The target was nicotinate-nucleotide adenylyltransferase, with the sequence: MSKAKLAVYGGAFNPPHAGHAQVMAALLPQAKQVLVVPSFCHPFGKQMVDFDLRVQWLEKIVGVFNEPRLVVDDCERELFRRKSPIFSIDLLRFIADRFGLDKKDVALVMGEDNLKVLHTFHGYQAIMDEFSVVTMPETINVHSTMIRDALKAGGDIPSSWIAPGLRMTDYRVFADTGRMSSDQSLKSA

The starting design was a 64-residue minibinder: FNSEMEKALAFIKEKDPELYKVQKKAYDLAIKLYKEGKYDEFKKVFDEMWKTYDEFVEKLKEEN

A model of the two together, with the target as the first chain:
């Protein structure tokens, strides 16, 4: 096992949830430091909660760990001014340069969903040639889309989906004021 | 479905709406192929989409 000096755990975290926290916990024995890196922008320009709020949520989650090796990094704000769109290869190169690390000591974290996922990334070969990859096993079955959908429908979410450090009220920003009644047909199924 | 390709599509839409229409149709096809378990065809479509994107970006460099 090659232990990376720095693991880069990127994602929209829109919102972060218990599954993300489980990945953070699982990464700690596999790297000397773990960076949690929220995406600055959604691919089509909107549908993500404000970047600063997502950073605040992640800071609350990370704080529960009380682990100095696990850090939230808002660096995509700066990187976005230099390049958009930001692909994983761009983020990895930016972080390695910023920390003065050999690229091989920086690892991209990705979930174990499908063997084909990484090869669909922009610059896949460069990622494999220059950096390391850490694949995480399947975690609890919760996704940010499930949370957003449940709250848009006017319901609450299971407490088991709530990330440590957050409360149900943190998630209620996803309750859509203009669409709650339009979801009644989905509940009848 | 694939956040990296979606980022590329949004960028193309801003710069070249006609190319966007073509790439969006290819993306929708790729998603359908993946859901149908036709992974070899999915990969071929996706590889061609990235090739097209890279060529597009190369041409834009003359505008810097």
């Amino acid at each position: 096992m090659s232990k990376a000096k720095l693991a880069v755990y990127g994602g929209a975290f829109n919102p972060p949830h218990a599954g993300h926290a489980q990945v953070m916990a699982a990464l700690l024995p596999q790297a000397k430091q773990v960076l949690v890196v929220p995406s600055f922008c959604h691919p089509f320009g909107k549908q993500m909660v404000d970047f600063d709020l997502r950073v605040q949520w992640l800071e609350k989650i990370v704080g529960v760990f009380n682990e100095p090796r696990l850090v939230v990094d808002d660096c995509e704000r700066e990187l976005f001014r230099r390049k958009s769109p930001i692909f994983s290869i761009d983020l990895l190169r930016f972080i390695a340069d910023r920390f003065g690390l050999d690229k091989k000591d920086v690892a991209l974290v990705m979930g174990e969903d499908n063997l084909k996922v990484l090869h669909t990334f922009h610059g896949y070969q460069a990622i494999m040639d220059e950096f390391s990859v850490v694949t995480m096993p399947e975690t609890i079955n919760v996704h940010s889309t499930m949370i957003r959908d449940a709250l848009k429908a006017g319901g609450d979410i299971p407490s088991s989906w709530i990330a440590p450090g957050l409360r149900m009220t943190d998630y209620r920003v996803f309750a859509d004021t203009g669409r709650m009644s339009s979801d009644q047909s989905l509940k009848s199924a | 479905f694939n956040s990296e390709m979606e980022k590329a599509l949004a960028f193309i839409k801003e710069k070249d709406p006609e190319l966007y229409k073509v790439q969006k149709k290819a993306y929708d096809l790729a998603i359908k192929l993946y859901k149908e378990g036709k992974y070899d065809e999915f990969k071929k479509v996706f590889d061609e989409m990235w090739k097209t994107y890279d060529e597009f970006v190369e041409k834009l460099k003359e505008e810097n």

The site combined target loops bearing P43, F44 and P85 to F87 with target S88 and the stretch from H119 to H122. Binder helix 1 lay against the loops, while helix 3 covered the stretch and also reached target F87. All structures and binding outcomes came from a computational assessment of predicted interfaces, and none was measured. Each candidate was compared with the baseline, the best design up to that point. Residues below belong to the binder unless assigned to the target.

## Candidate 1

E4F with F46T gave weaker predicted binding, and no reliable pose emerged. In helix 1, E4 had hydrogen-bonded to target S88 and the backbone of target H122, bonds that a phenylalanine side chain cannot make. Threonine may also have covered target T120 less well than F46 had.

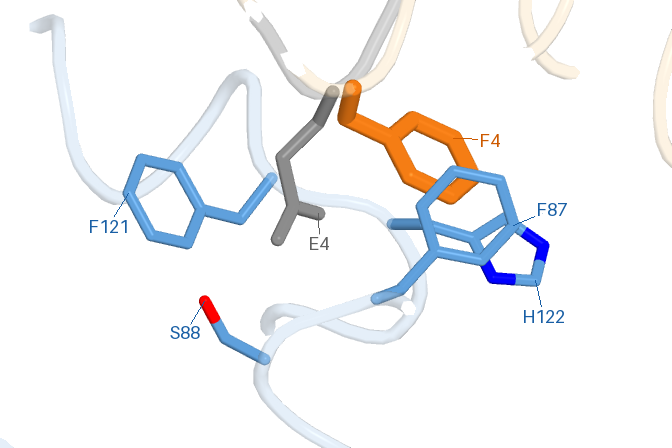
E4F overlaid on the baseline pose near target F87, S88, F121 and H122, with the old side chain gray, the new one orange and target residues blue. In every panel, a dashed line is a polar contact in that particular model; the text counts only contacts that most of the models share.

## Candidate 2

The helix 1 changes A8V and A10L underperformed in silico. A10 had rested on target F44, and A8 had grazed target F87. Larger side chains may have crowded these loops, although the new arrangement was too uncertain to tell.

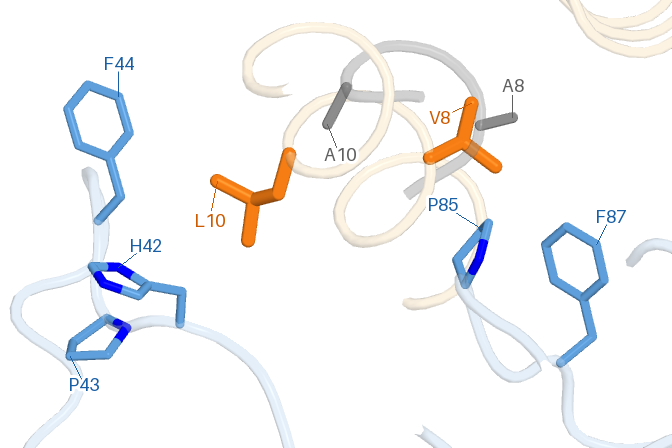
A10L and A8V near target P43, F44, P85 and F87.

## Candidate 3

K7R and Y53K produced a large predicted loss, and the binder could not be placed with confidence. K7 had lain against target P43, P85 and F87 and bonded to the backbone of target I86, a fit that arginine's broader tip might disturb. In helix 3, Y53K removed an aromatic ring from target F87 and H122.

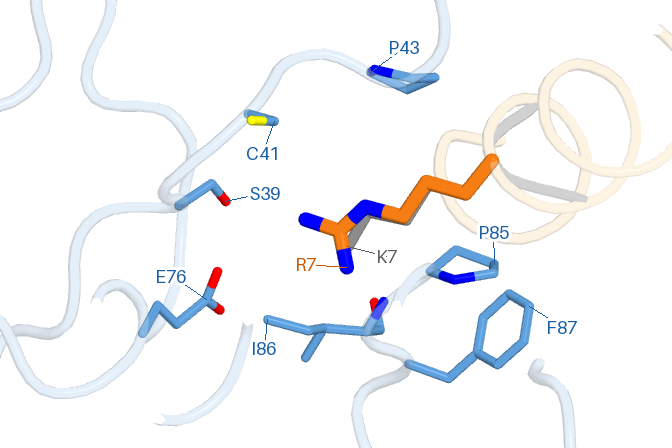
K7R overlaid on the baseline pose near target P43, P85, I86 and F87.

## Candidate 4

With E4V, E6F, F11P and Y20L, predicted binding was much weaker and the pose was unresolved. Valine could not supply the E4 hydrogen bonds, and proline probably distorted helix 1 where F11 had met target P85. Any effect at target F44, which E6 had touched and Y20 had brushed, could not be separated from these.

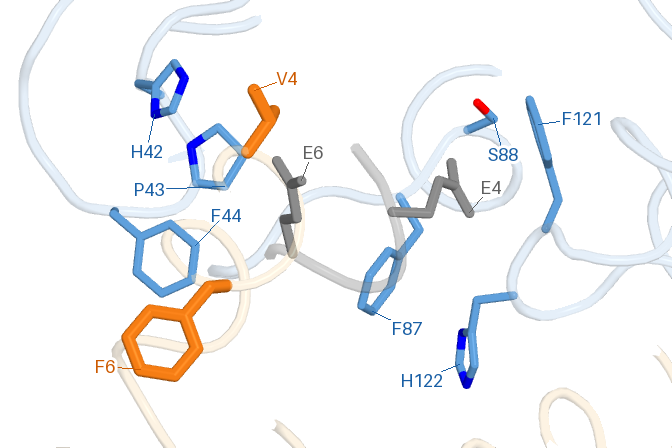
E4V and E6F overlaid on the baseline pose near target F44, F87, S88 and H122.

## Candidate 5

E4Q and K7G came out far behind in the prediction, without a dependable pose. Glutamine kept the length of E4 but not its charge. Glycine removed the side chain that had reached the backbone of target I86 and may have loosened the helix.

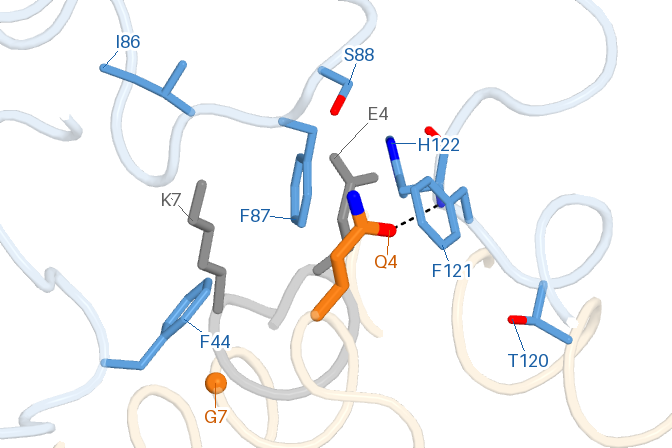
E4Q and K7G near target I86, F87, S88 and H122.

## Candidate 6

The candidate carrying E4R and Y53Q was expected to be a much weaker binder. Its placement was uncertain, but arginine offered hydrogen-bond donors where E4 had offered acceptors to target S88 and H122. Glutamine also lacked the flat ring that Y53 had laid against target F87.

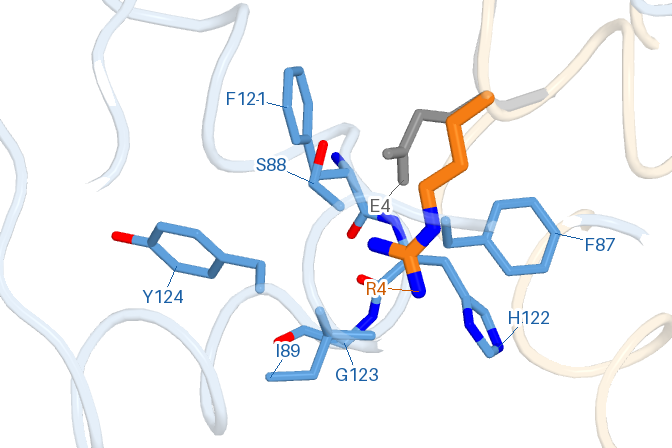
E4R overlaid on the baseline pose near target F87, S88, F121 and H122.

## Candidate 7

L9K and Y39F left predicted binding essentially unchanged, and the baseline was retained. Position 9 lost its contact with target F44, while position 39 had no stable partner before or after. Elsewhere, N2 gained a bond to the backbone of target T120 and F42 met target H119, so the L9 contact appeared dispensable or readily offset.

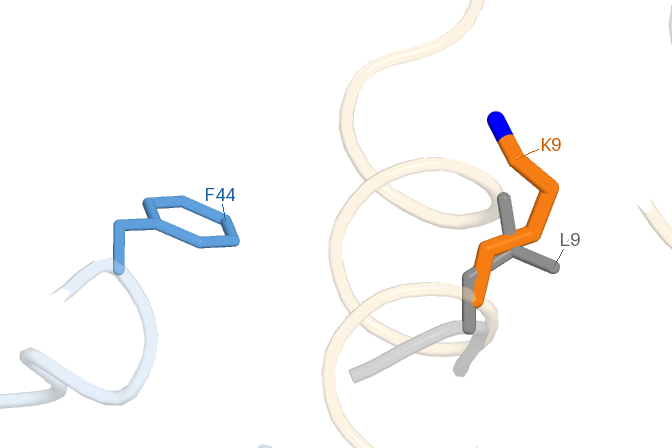
L9K beside target F44.

## Candidate 8

E6D with Y20F came out about level in the prediction and was not carried forward. The shorter aspartate no longer reached target F44, and position 20 in helix 2 lost its faint contact with the same ring. Neither contact seemed to contribute much.

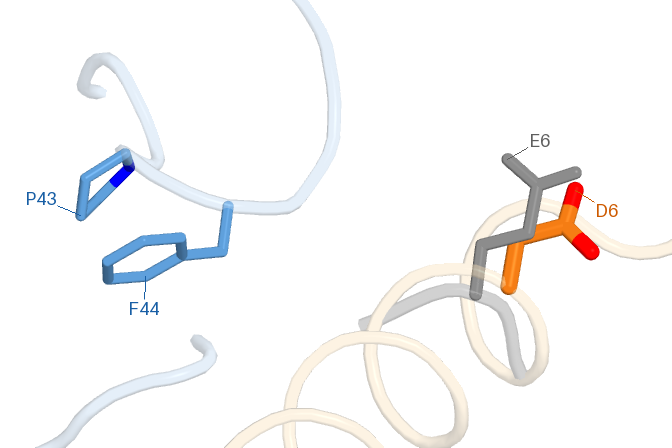
E6D near target P43 and F44.

## Candidate 9

E4S and Y39D brought a predicted loss. Serine still touched target F121 and bonded to the backbone of target H122, but it lost the bonds to target S88 and the packing against target F87. Position 39 had no lasting contact in either form, making the shortened residue 4 the likelier cause.

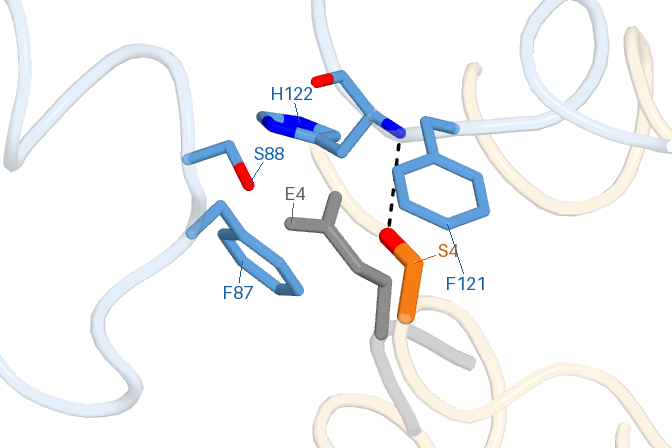
E4S near target F87, S88, F121 and H122.

## Candidate 10

L9F and K43E outperformed in silico and formed the new baseline. In helix 3, E43 lay against target H119 as lysine had, while F42 gained contact with target V117 and W50 with target T120. Positions 6 and 9 both left target F44, and N2 lost its bond to target T120. An acidic residue may have suited the surroundings of target H119 and K116 better, although neither change was tested alone.

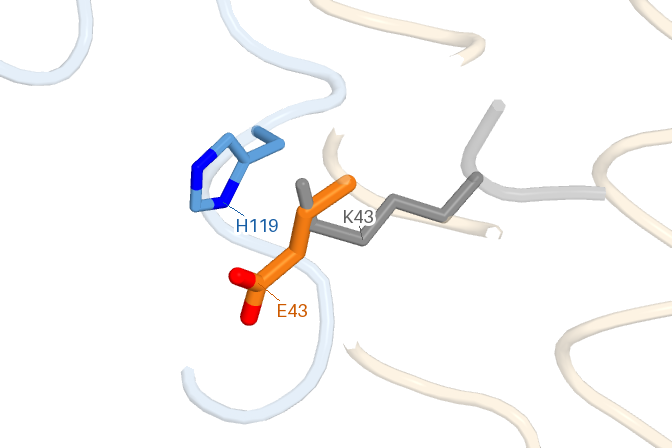
K43E beside target H119.

## Candidate 11

E4D and F46W underperformed by a wide margin in silico, yielding no trustworthy pose. Aspartate preserved the charge but may have been too short to bridge target S88 and H122. Tryptophan may equally have been too bulky where F46 had met target H119 and T120.

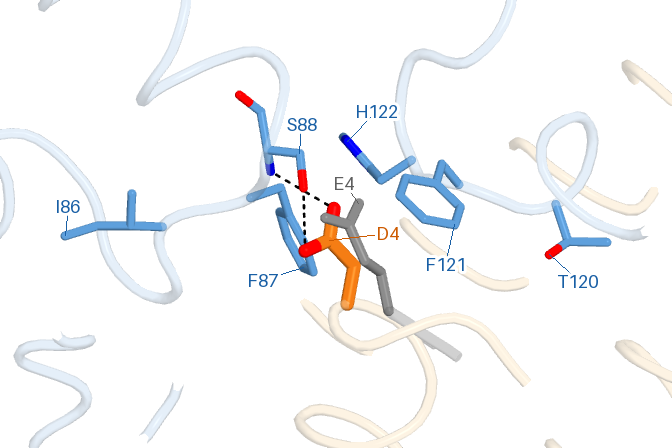
E4D near target F87, S88, F121 and H122.

## Candidate 12

P17E with F46M gave a predicted gain, and both changes were kept. M46 retained the contacts with target H119 and T120, perhaps fitting them more easily than a rigid ring. Position 17 in helix 2 stayed off the interface. N2 regained its bond to target T120 and K7 lost contact with target F87, so the contacts offered no clear explanation.

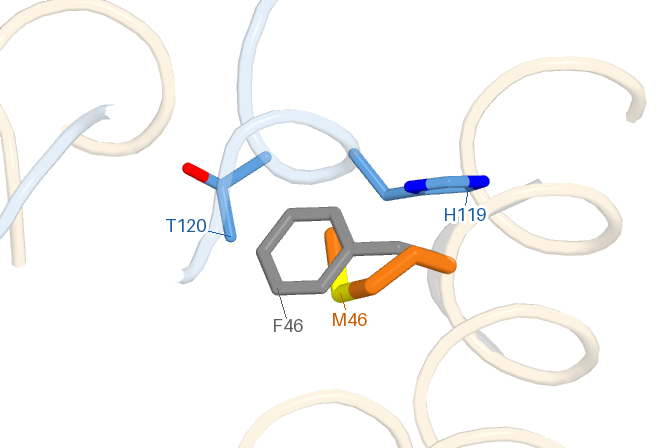
F46M near target H119 and T120.

## Candidate 13

After F9L and D47A, predicted binding was much weaker. L9 recovered its contact with target F44, but alanine removed the hydrogen bond from D47 to target Y124. Other helix 3 contacts shifted: M46 left target H119, E43 bonded to it, and the W50 hydrogen bond moved from the backbone of target H119 to that of T120. D47 may therefore have helped position this helix.

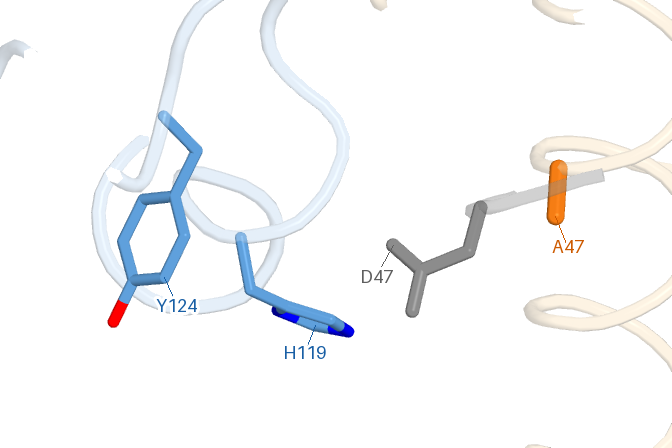
D47A near target H119 and Y124.

## Candidate 14

N2Y, K7H, A8R and A10V fell far behind in the prediction, and no convincing pose was found. The changes replaced the hydrogen-bond partners of target T120 (N2) and I86 (K7) and enlarged two alanines facing target F87 and F44. Lost bonds and crowding were both plausible causes.

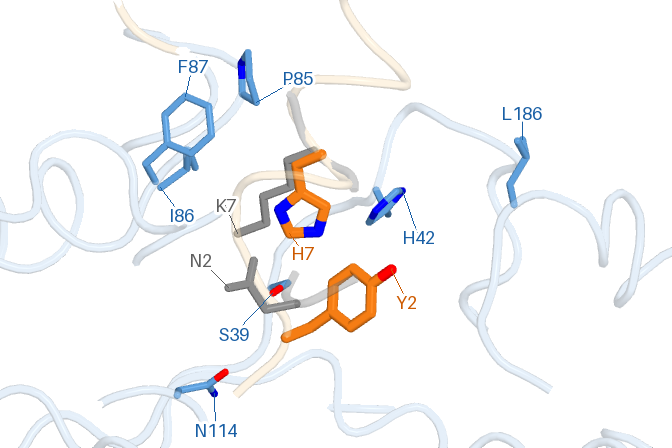
N2Y and K7H overlaid on the baseline pose near target P85, I86, F87 and N114.

## Candidate 15

The combination of E6T, F11W, Y27F and E43K was expected to be a weaker binder. W11 stayed on target P85 and added a bond to the backbone of target S84, while position 6 moved from target H42 to F44. F27 still only grazed target T120, and K43 remained on target H119. These contacts did not explain the loss, though the restored positive charge at position 43 may have contributed.

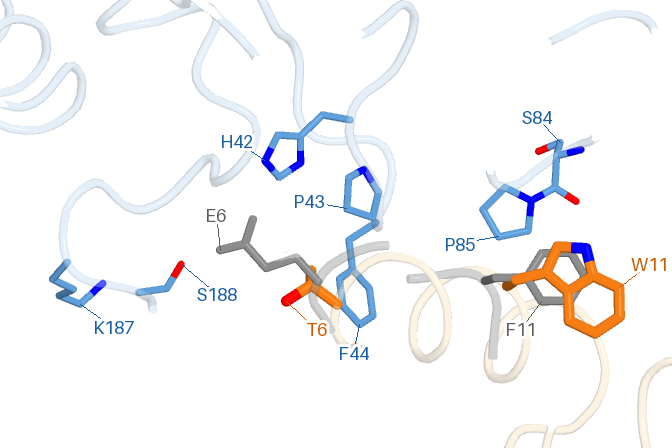
F11W and E6T near target H42, F44, S84 and P85.

## Candidate 16

F1I, F9L, F11V and M49A came out ahead in the prediction and became the baseline. The smaller V11 kept the contact with target P85, L9 returned to target F44, and positions 1 and 49 had no regular partners. Elsewhere, K7 regained target F87 and Y34 in helix 2 bonded to target N114, while A8 left target F87 and F42 left target V117. No single change could be credited, but the presence of F9L here pointed to D47A as the likelier liability in candidate 13.

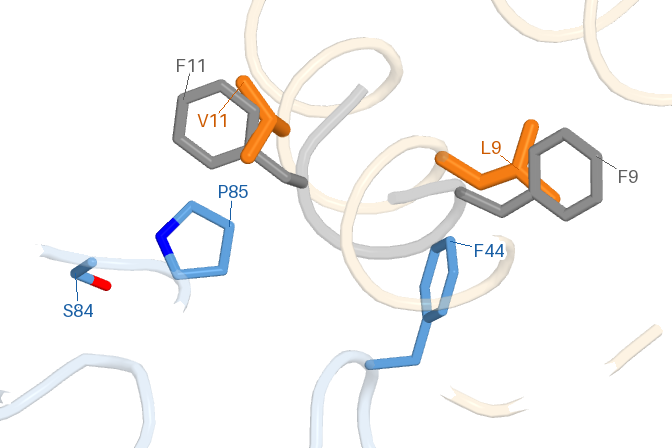
F11V and F9L near target F44, S84 and P85.

## Candidate 17

The helix 3 changes F42Q and D47Q weakened predicted binding. F42 had covered target H119 and T120, which the polar glutamine only skimmed, and position 47 lost its light contacts with target H119 and Y124. Y34 also left target N114 and Y39 left target K116, suggesting that this edge of the interface had shifted.

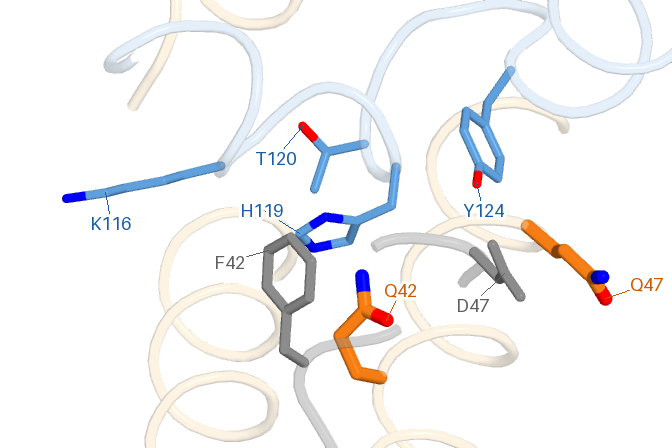
F42Q and D47Q near target K116, H119, T120 and Y124.

## Candidate 18

M5V, A8F, L9E and A10Q caused a large predicted loss and left the pose in doubt. M5 had rested on target T120, L9 on target F44, and A10 on target P43 and F44. Added bulk at positions 8 and 10, and polar groups beside this hydrophobic loop, may have kept helix 1 from seating.

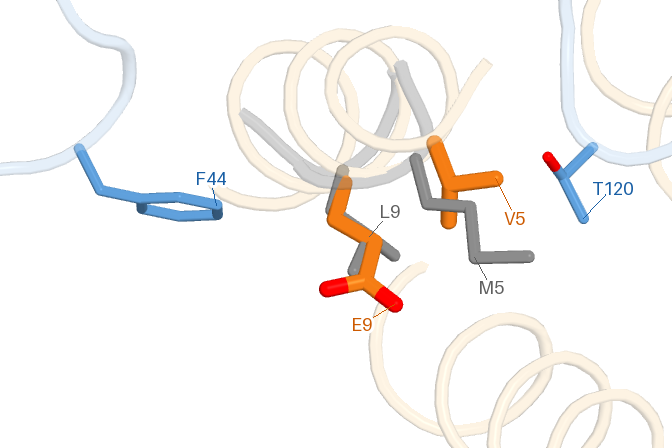
M5V and L9E overlaid on the baseline pose near target F44 and T120.

## Final design and interface preferences

Candidate 16 was the best design overall, with the sequence: INSEMEKALAVIKEKDEELYKVQKKAYDLAIKLYKEGKYDEFEKVMDEAWKTYDEFVEKLKEEN

It differed from the start by F1I, F11V, P17E, K43E, F46M and M49A, position 9 having returned to leucine. Its predicted binding was much stronger than that of the starting design, and its interface was modelled with confidence.

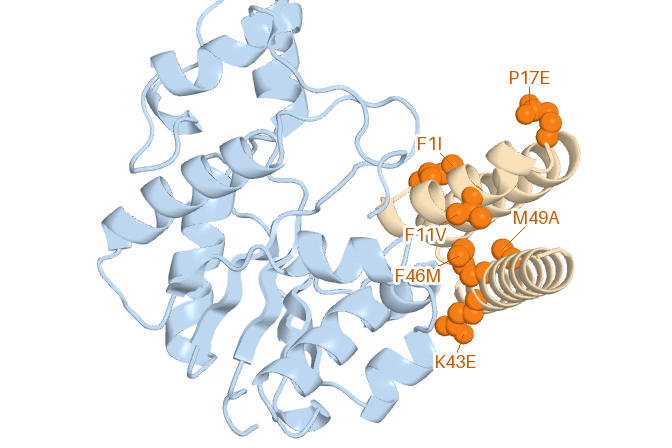
The final complex, with the target pale blue, the binder pale orange and side chains that differ from the start as orange spheres.

In helix 1, the predictions favored glutamate at position 4, bridging target S88 and H122, and lysine at position 7, reaching the backbone of target I86. Every candidate that replaced either fell behind, although each also carried other changes. Alanine appeared to suit positions 8 and 10, valine sufficed at position 11 against target P85, and positions 6 and 9 were more tolerant.

In helix 3, the favored design placed aromatic W50 and Y53 against target F87 and H122, and hydrophobic F42 and M46 against target H119 and T120. Acidic residues bordered this patch: E43 formed a salt bridge with target K116 in the final model, D47 lay near target Y124, and D54 bonded to target H122. Within the limits of grouped changes, the predictions argued against replacing E4 or K7, enlarging A8 and A10, putting proline or glycine in helix 1, removing D47, or exchanging the rings at positions 42 and 53 for polar side chains.